The target was the PH domain of mouse GRB2-associated-binding protein 3.

Target sequence: DTVCMGWLIKSPPERKLQRYAWRKRWFVLRRGRMSGNPDVLEYYRNKHSNKPIRVIDLSECTVWKHAGPGFIRKEFQKNFVFIVKTTSRTFYLVAKTEEEMQVWVHSISQVCN

Starting antibody Fv, with heavy (HC) and light (LC) chains each numbered sequentially: VH: QVQLQESGPGLVKPSETLSLTCTVSGFSAAKSVWHWVRQAPGKGLEWLGVILDKDIAFYNTPFTSRLTISVDTSKNQFSLKLSSVTAADTAVYYCARLRRNAFDHWGQGTLVTVSS VL: EIVLTQSPDFQSVTPKEKVTITCRASQSVSTLLHWYQQKPDQSPKLLIKHASTLHSGIPSRFSGSGSGTDFTLTINSLEAEDAATYYCQQSYSIPSTFGQGTKLEIK

Predicted starting complex, target first:
């Protein structure tokens, strides 16, 4: 069951954050309510792709907006960055507008609750 | 049952480094989000920083040049170092677990006094 | 930085009465606003998470409401053991922030 979808720029793996390019991916948030499947965040090369590049289990997650100085590259510090911490990885995600970021943070927080 | 226990020296001299350790039991330190919070005597709660992964930490703005938070997964511990302390850094220091966006477990707190 | 302003700072309350504490955020925090109770010489204790969800083991006389910028903690029949300082906390944005606290005393 699709809750939210759209383009986001995502961080590389944590050990590569300073050296590698951030990638634009098509993200889909899915709720697995009736099927007994976990809630997941998926991302694809583009919106027409048949297979996700990654399926991220959200059974244990935390999400929040990033504001202010810190680890994130300076080129994104004025952008709409939010963070999703899962059991396996931390993802830094960049939305195009504040409104889009707010929808993502809200939607992900509801499945993480 | 998850339990958090702060430890470290209760007295630190001005200009020195305050060093604390939070020992985690009943849960893996590698699998959650860990924060430090402090409370000066008679004052409110002040968020200090968070460690997300062994290489990724965020610090509250006043502390970015002085604060380091790290995790040692082999000892199931995370730690705080605050350099160049002054009397203003006297406080009770808490470690806390963030899970599903709320602080659901807190250590008992340890008072650190900065005095000559 | 998101500033949380609680009201009142202090309240003296008769047992069994209803107590309302508010928390106003300087910008929207969605529902990522949580309430903690702190008794003298103790660590904070989580009461309400995500604005309105009662944490496990917390008495049902505690409840929370709100979203966006305006939030309320309610104690519906105050008991003597509820004398404490109450803090709201937002986890929507880093850095996380706390309200200044509301101290409740029993008459």
């Amino acid at each position: 069951d699709t809750v939210c979808m759209g383009w986001l720029i995502k961080s590389p793996p944590e050990r590569k954050l300073q050296r590698y390019a951030w990638r634009k991916r098509w993200f889909v948030l899915r709720r697995g309510r009736m099927s007994g499947n976990p809630d997941v965040l998926e991302y694809y090369r583009n919106k027409h792709s048949n297979k996700p590049i990654r399926v991220i289990d959200l059974s244990e997650c935390t999400v929040w907006k990033h504001a202010g100085p810190g680890f994130i590259r300076k080129e994104f510090q004025k952008n709409f960055v939010f963070i999703v911490k899962t059991t396996s990885r931390t993802f830094y995600l960049v939305a195009k507008t504040e409104e889009e970021m707010q929808v993502w943070v809200h939607s992900i927080s509801q499945v993480c609750n | 049952q998850v339990q958090l226990q702060e430890s470290g020296p209760g007295l630190v001299k001005p200009s020195e480094t305050l060093s604390l350790t939070c020992t985690v039991s009943g849960f893996s330190a590698a699998k959650s989000v860990w924060h430090w919070v402090r409370q000066a005597p008679g004052k409110g709660l002040e968020w200090l920083g968070v460690i997300l992964d062994k290489d990724i930490a965020f610090y509250n703005t006043p502390f970015t040049s002085r604060l380091t938070i790290s995790v040692d997964t082999s000892k199931n511990q995370f730690s705080l170092k605050l350099s160049s302390v002054t009397a203003a850094d006297t406080a009770v220091y808490y470690c806390a677990r963030l899970r599903r966006n709320a602080f659901d477990h807190w250590g008992q707190g340890t008072l650190v006094t900065v005095s000559s | 930085e998101i500033v949380l302003t609680q009201s009142p700072d202090f309240q003296s309350v008769t047992p069994k009465e209803k107590v309302t504490i508010t928390c106003r955020a300087s910008q929207s925090v969605s529902t990522l606003l949580h309430w903690y109770q702190q008794k003298p010489d103790q660590s904070p204790k989580l009461l309400i998470k995500h604005a309105s969800t009662l944490h496990s083991g917390i008495p049902s006389r505690f409840s929370g409401s709100g979203s966006g910028t305006d939030f309320t903690l309610t104690i519906n029949s105050l008991e003597a053991e509820d004398a404490a300082t109450y803090y709201c906390q937002q986890s929507y944005s880093i850095p996380s922030t706390f309200g200044q606290g509301t101290k409740l005393e029993i008459k």

Every structure and effect on binding described here was computed, not measured.

The first design carried LC L32F, in CDR-L1, and it was predicted to bind far more weakly than the start. The leucine had rested against S109 on the target's helix. Phenylalanine kept that contact and also reached target V63 and V105, but the neighboring LC T31 lost its hydrogen bond to target Q110. The larger ring may have fitted only by nudging the loop out of position, so that touching more of the target came at a cost.

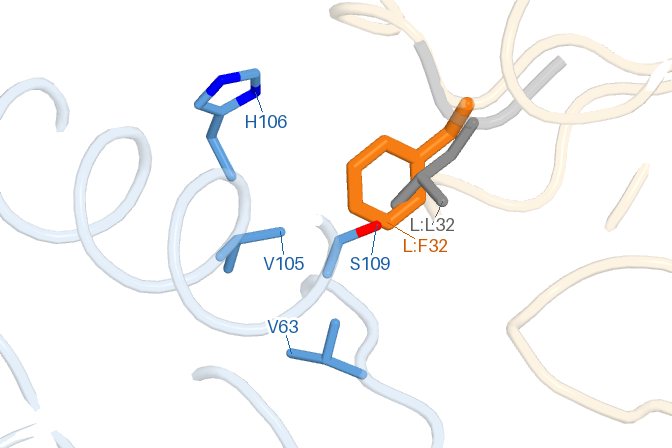
LC L32F beside target V63, V105, H106 and S109, with the old side chain in gray, the new one in orange and target residues in blue. Here and below, any dashes link polar atoms that lie close in one sampled model; a bond that most other predictions lack is treated as absent in the text.

LC I94V, in CDR-L3, left predicted binding about the same, and the starting sequence was kept. Isoleucine had leaned on target W64 while its backbone hydrogen-bonded to the backbones of target K65 and A67. Valine, also branched but a carbon smaller, held on to W64 and K65 and gave up the bond to A67, apparently at little cost.

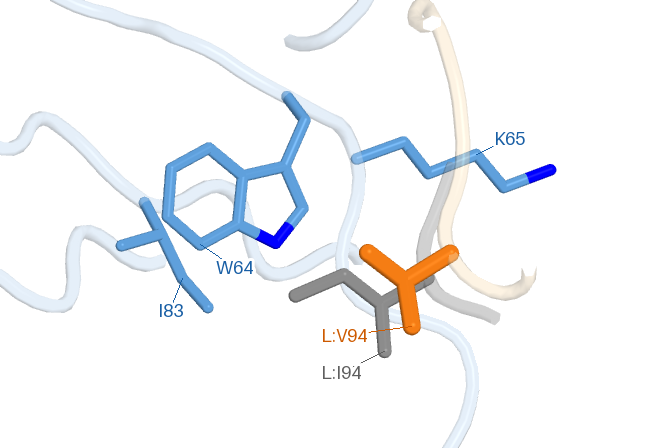
LC I94V with target W64, K65 and I83.

With HC I56M, in CDR-H2, the design performed on a par with the start in silico and was set aside. Isoleucine had touched a hydrophobic group of target residues, L17, F71 and Y92, whereas methionine met only the aromatic F71 and Y92. A flexible nonpolar side chain seemed to serve this patch as well as a branched one.

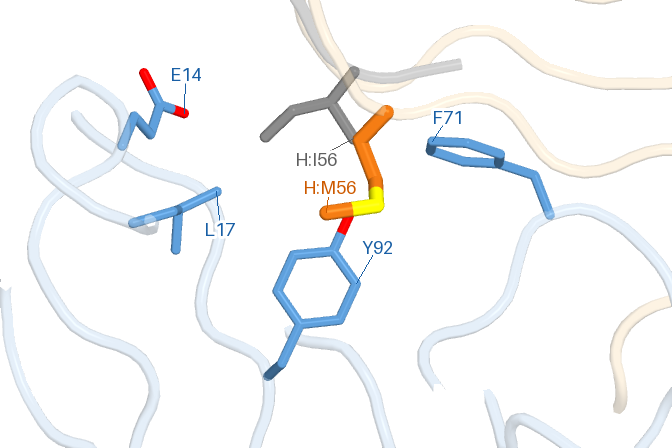
HC I56M among target E14, L17, F71 and Y92.

In the same loop, HC F58Y outperformed the start in silico and became the best design so far. Phenylalanine had sat among target H66, F71, I83 and Y92. Tyrosine lost the F71 contact but stayed against H66 and I83, and it formed hydrogen bonds to H66 and Y92. Nearby, HC D53 no longer lay close to the like-charged target E14. Histidine and tyrosine offer polar groups as well as flat surfaces, which probably explains why a ring with a hydroxyl suited them better than a bare one.

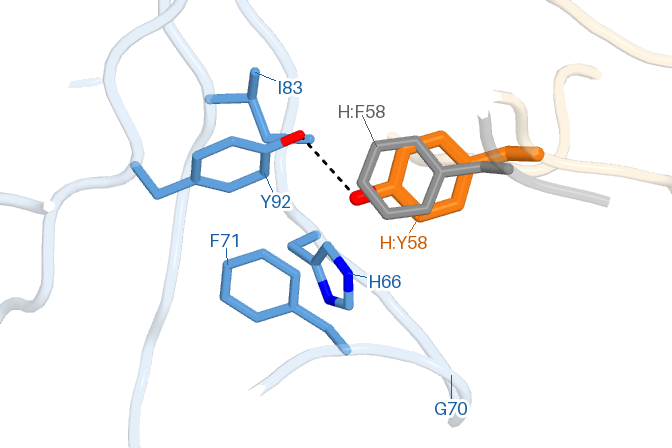
HC F58Y with target H66, F71, I83 and Y92.

Adding LC H50N, in CDR-L2, gave a design predicted to bind more weakly than the best design so far. Histidine had lain against target N113, and asparagine kept that contact while adding a hydrogen bond to it. Over in CDR-H3, however, HC N101 lost both its contact with target T62 and its hydrogen bond to the backbone of target V63. The local gain seems to have been outweighed by that loss, and histidine stayed.

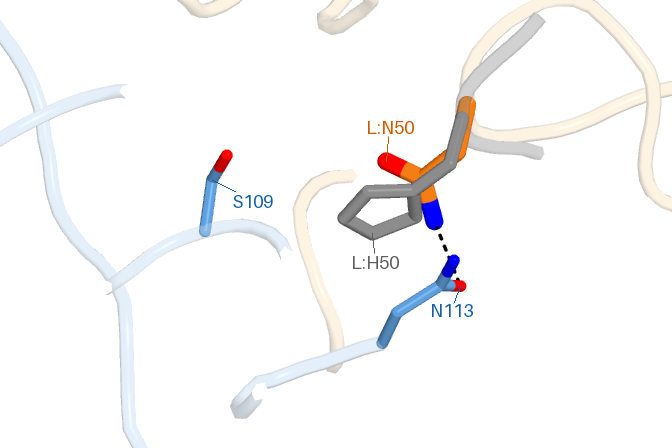
LC H50N near target S109 and N113.

The design with LC L32P, in CDR-L1, underperformed the best design so far by a wide margin in silico. Where leucine had sat firmly against target S109, proline hardly reached it. Proline also restricts the backbone and has no amide hydrogen to donate, so a change in loop shape may have added to the cost of the lost contact.

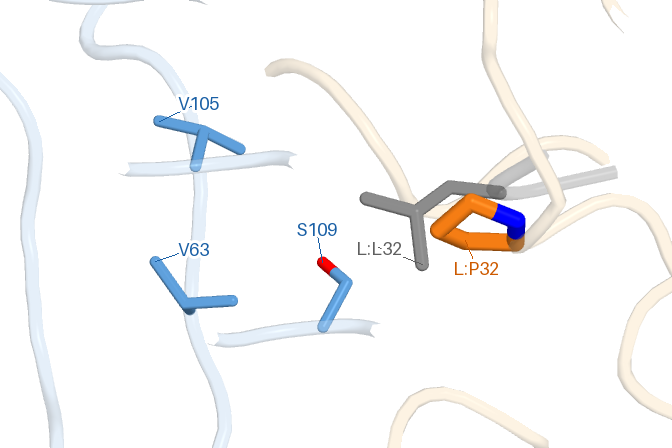
LC L32P with target V63, V105 and S109.

HC D53I swapped a charged CDR-H2 residue for a hydrophobic one, and predicted binding weakened. Aspartate had formed a salt bridge with target K85 and a hydrogen bond with target T90. Isoleucine could make neither and only grazed those residues and target E14. The backbone hydrogen bond between HC L52 and target K85 also disappeared, as did the contact between HC Y58 and target I83. The acid probably helped seat the whole loop, and it was retained.

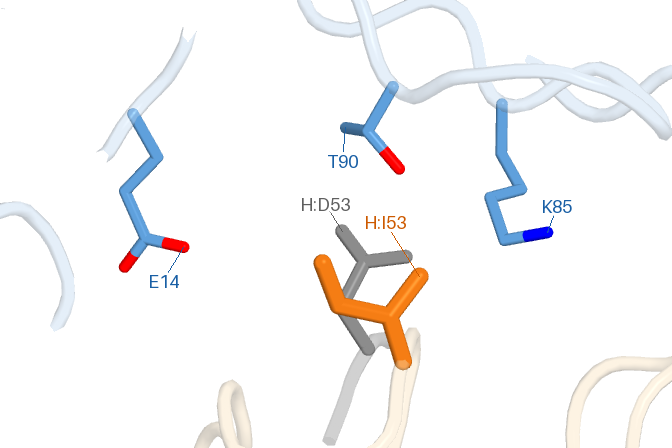
HC D53I beside target E14, K85 and T90.

In CDR-H3, HC R100Y made no appreciable difference in silico and was not carried forward. In the best design so far, arginine formed a salt bridge with target E60, touched target C112 and made hydrogen bonds involving backbone atoms with target S59 and T62. Tyrosine kept the S59 bond and lay against E60, C112 and N113, while LC H50 picked up a contact with target S109. The added surface contact may have made up for the lost salt bridge and T62 bond.

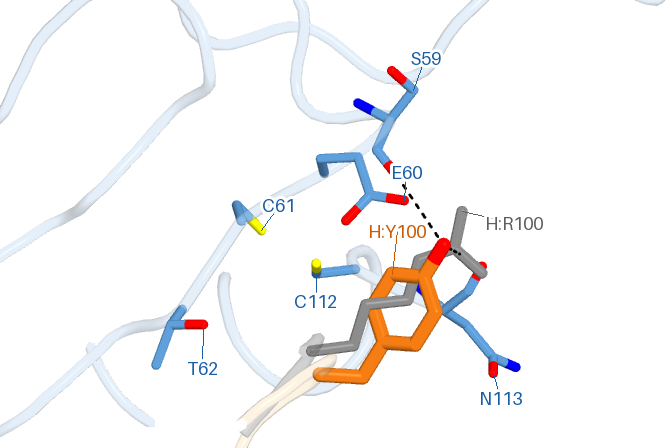
HC R100Y with target S59, E60, T62, C112 and N113.

LC L32N, back in CDR-L1, was predicted to bind more weakly than the best design so far. Asparagine replaced leucine's close packing against target S109 with a hydrogen bond to the same residue. A polar group has to shed water to enter an interface, and the new bond may not have repaid that cost. Taken with the phenylalanine and proline results, this suggested a site suited to a medium-sized aliphatic side chain.

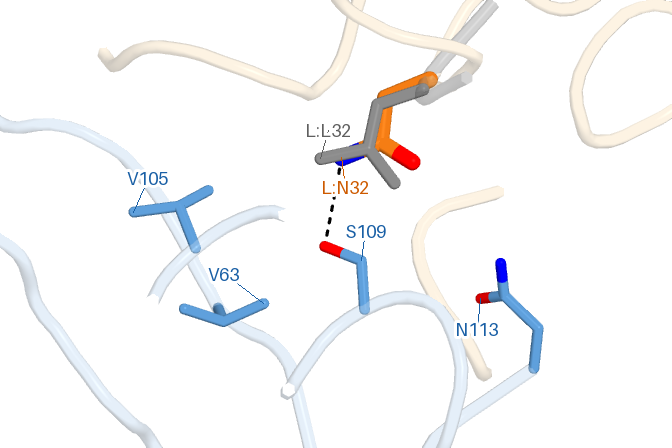
LC L32N with target V63, V105, S109 and N113.

The next design added HC A102S, in CDR-H3, and was predicted to bind more tightly, so the mutation joined HC F58Y in the best design so far. Neither alanine nor serine made lasting contact with the target. The differences appeared elsewhere: HC R100 gained hydrogen bonds to the backbones of target V111 and C112, at the end of the helix, and HC I56 came up against target E14. Serine may have favored a loop shape that positioned the arginine better, though the contacts do not show how.

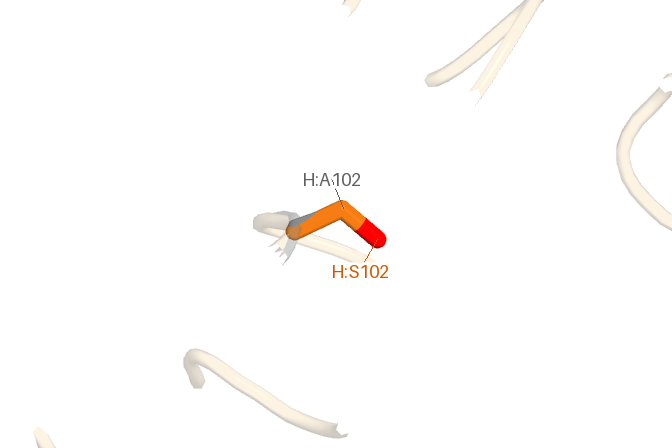
HC A102S, with no target residue close enough to be drawn.

HC D53E, in CDR-H2, roughly matched the best design so far in silico, and aspartate stayed. Glutamate preserved the salt bridge to target K85 and the hydrogen bond to target T90. Both acids sat near the like-charged target E14 in this comparison, with the longer one now touching it, and HC R100 lost its bond to the backbone of target V111. Set beside the isoleucine result, this implied that the carboxylate mattered more than the length of the chain carrying it.

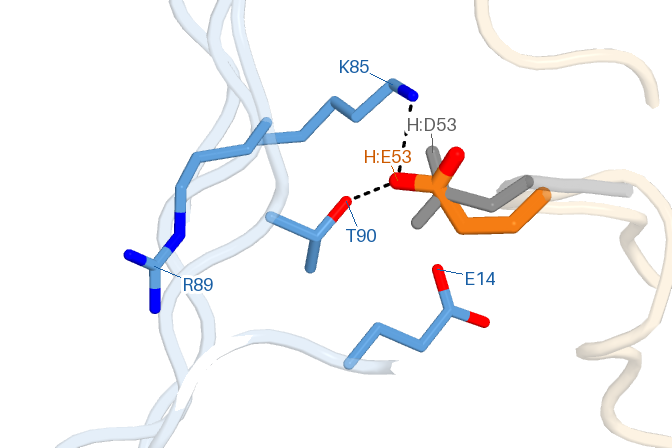
HC D53E among target E14, K85, R89 and T90.

A design with LC P95L, in CDR-L3, outperformed the best design so far in silico and took its place. Proline had made no consistent contact with the target, whereas leucine settled against target A67. Next door, LC I94 gained contacts with target H66 and A67, and LC H50 reached target C112. In exchange, HC I56 drew away from target E14 and HC L98 from target T62. A longer nonpolar side chain and a freer backbone probably let CDR-L3 fit more closely against this target loop.

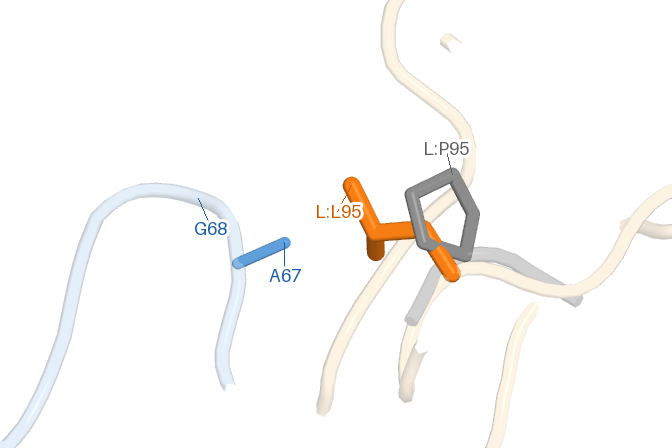
LC P95L beside target A67 and G68.

Predicted binding held about steady with HC Y58R, in CDR-H2, and the mutation was not kept. Tyrosine had rested on target H66 and hydrogen-bonded to it and to target Y92, while arginine only brushed target H66, A67, F71 and Y92. The contacts do not explain why that loss cost so little. The result cautions against treating tyrosine's hydrogen bonds as essential, even if they helped it relative to phenylalanine.

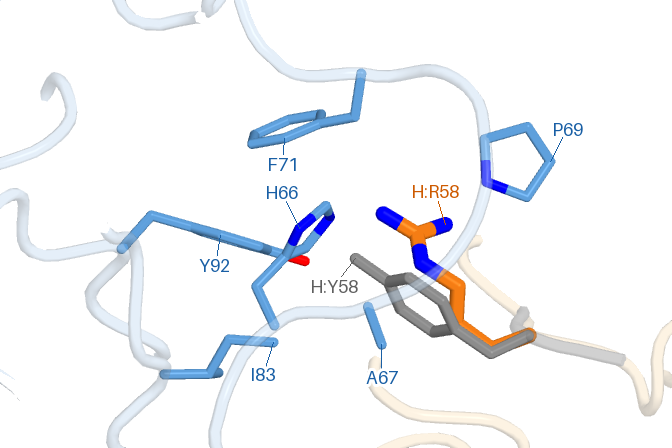
HC Y58R with target H66, A67, F71 and Y92.

HC N101Q lengthened a CDR-H3 side chain by a carbon and brought no clear change in silico, so asparagine remained. Like asparagine, glutamine touched target T62 and hydrogen-bonded to the backbone of target V63, and it also reached target S109. Contacts elsewhere shifted in both directions: LC Q27 gained a hydrogen bond to target K65, for example, while HC L98 lost touch with target W64. Either amide seemed able to serve this strand.

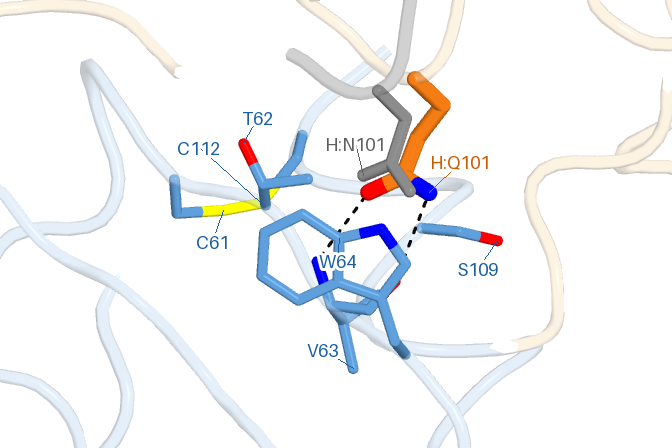
HC N101Q with target T62, V63, W64 and S109.

The design carrying HC S32A, in CDR-H1, was predicted to bind about as tightly as the best design so far and did not replace it. Serine had only skimmed target K85, and alanine made no persistent contact. HC L98 regained target T62 while LC H50 lost target C112. The hydroxyl appeared to contribute little at this edge of the interface.

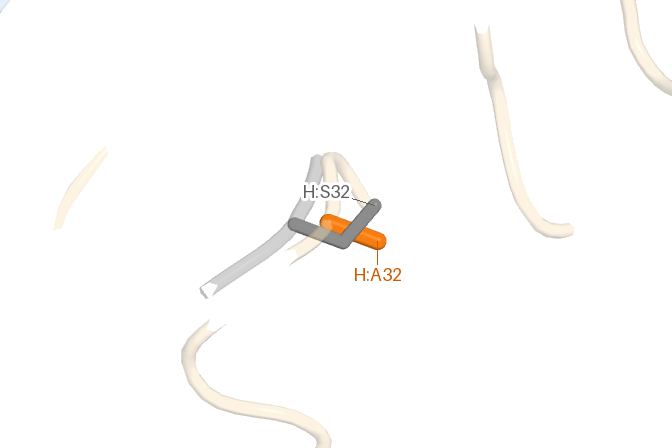
HC S32A, with no target residue near enough to appear.

The best design overall combined HC F58Y, HC A102S and LC P95L. It was predicted to bind far more tightly than the start, and its interface was modelled with confidence.

Final sequence: VH: QVQLQESGPGLVKPSETLSLTCTVSGFSAAKSVWHWVRQAPGKGLEWLGVILDKDIAYYNTPFTSRLTISVDTSKNQFSLKLSSVTAADTAVYYCARLRRNSFDHWGQGTLVTVSS VL: EIVLTQSPDFQSVTPKEKVTITCRASQSVSTLLHWYQQKPDQSPKLLIKHASTLHSGIPSRFSGSGSGTDFTLTINSLEAEDAATYYCQQSYSILSTFGQGTKLEIK

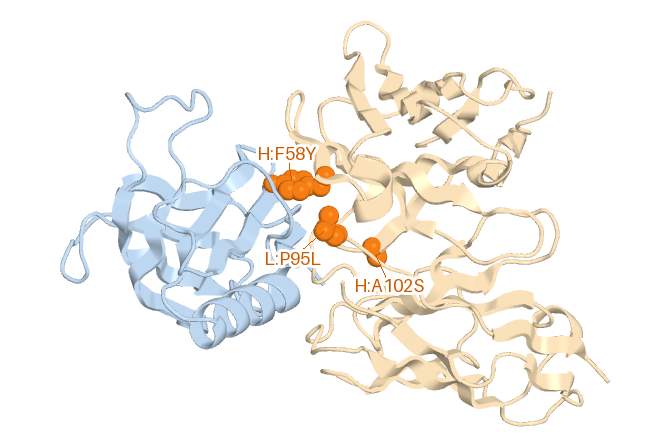
The whole final complex, with the target in pale blue, the binder in pale orange and the side chains that differ from the start as orange spheres.

Overall, the predictions favored a binder that covered the target's strands with nonpolar side chains and met their exposed backbone with hydrogen bonds. HC V33, HC L52, HC L98 and LC I94 gathered around target W64, LC Y92 and LC I94 paired with the backbone of target K65, and an amide at HC 101 bonded to the backbone of target V63. Around them, an acid of either length at HC 53 served target K85 and T90, and HC R99 paired with target E60. Along the target helix, LC S30 and LC T31 bonded to H106 and Q110, leucine at LC 32 covered S109, and HC R100 engaged the backbone at the helix end.

The predictions also preferred tyrosine to phenylalanine at HC 58, beside target H66 and Y92, leucine to proline at LC 95, against target A67, and serine to alanine at HC 102, just outside the interface. They tolerated arginine at HC 58, tyrosine at HC 100 and modest nonpolar swaps at HC 56 and LC 94. They disfavored an aromatic ring, a proline or a polar amide at LC 32, a hydrophobic replacement for the acid at HC 53, and asparagine at LC 50, where a new hydrogen bond came with lost contacts elsewhere.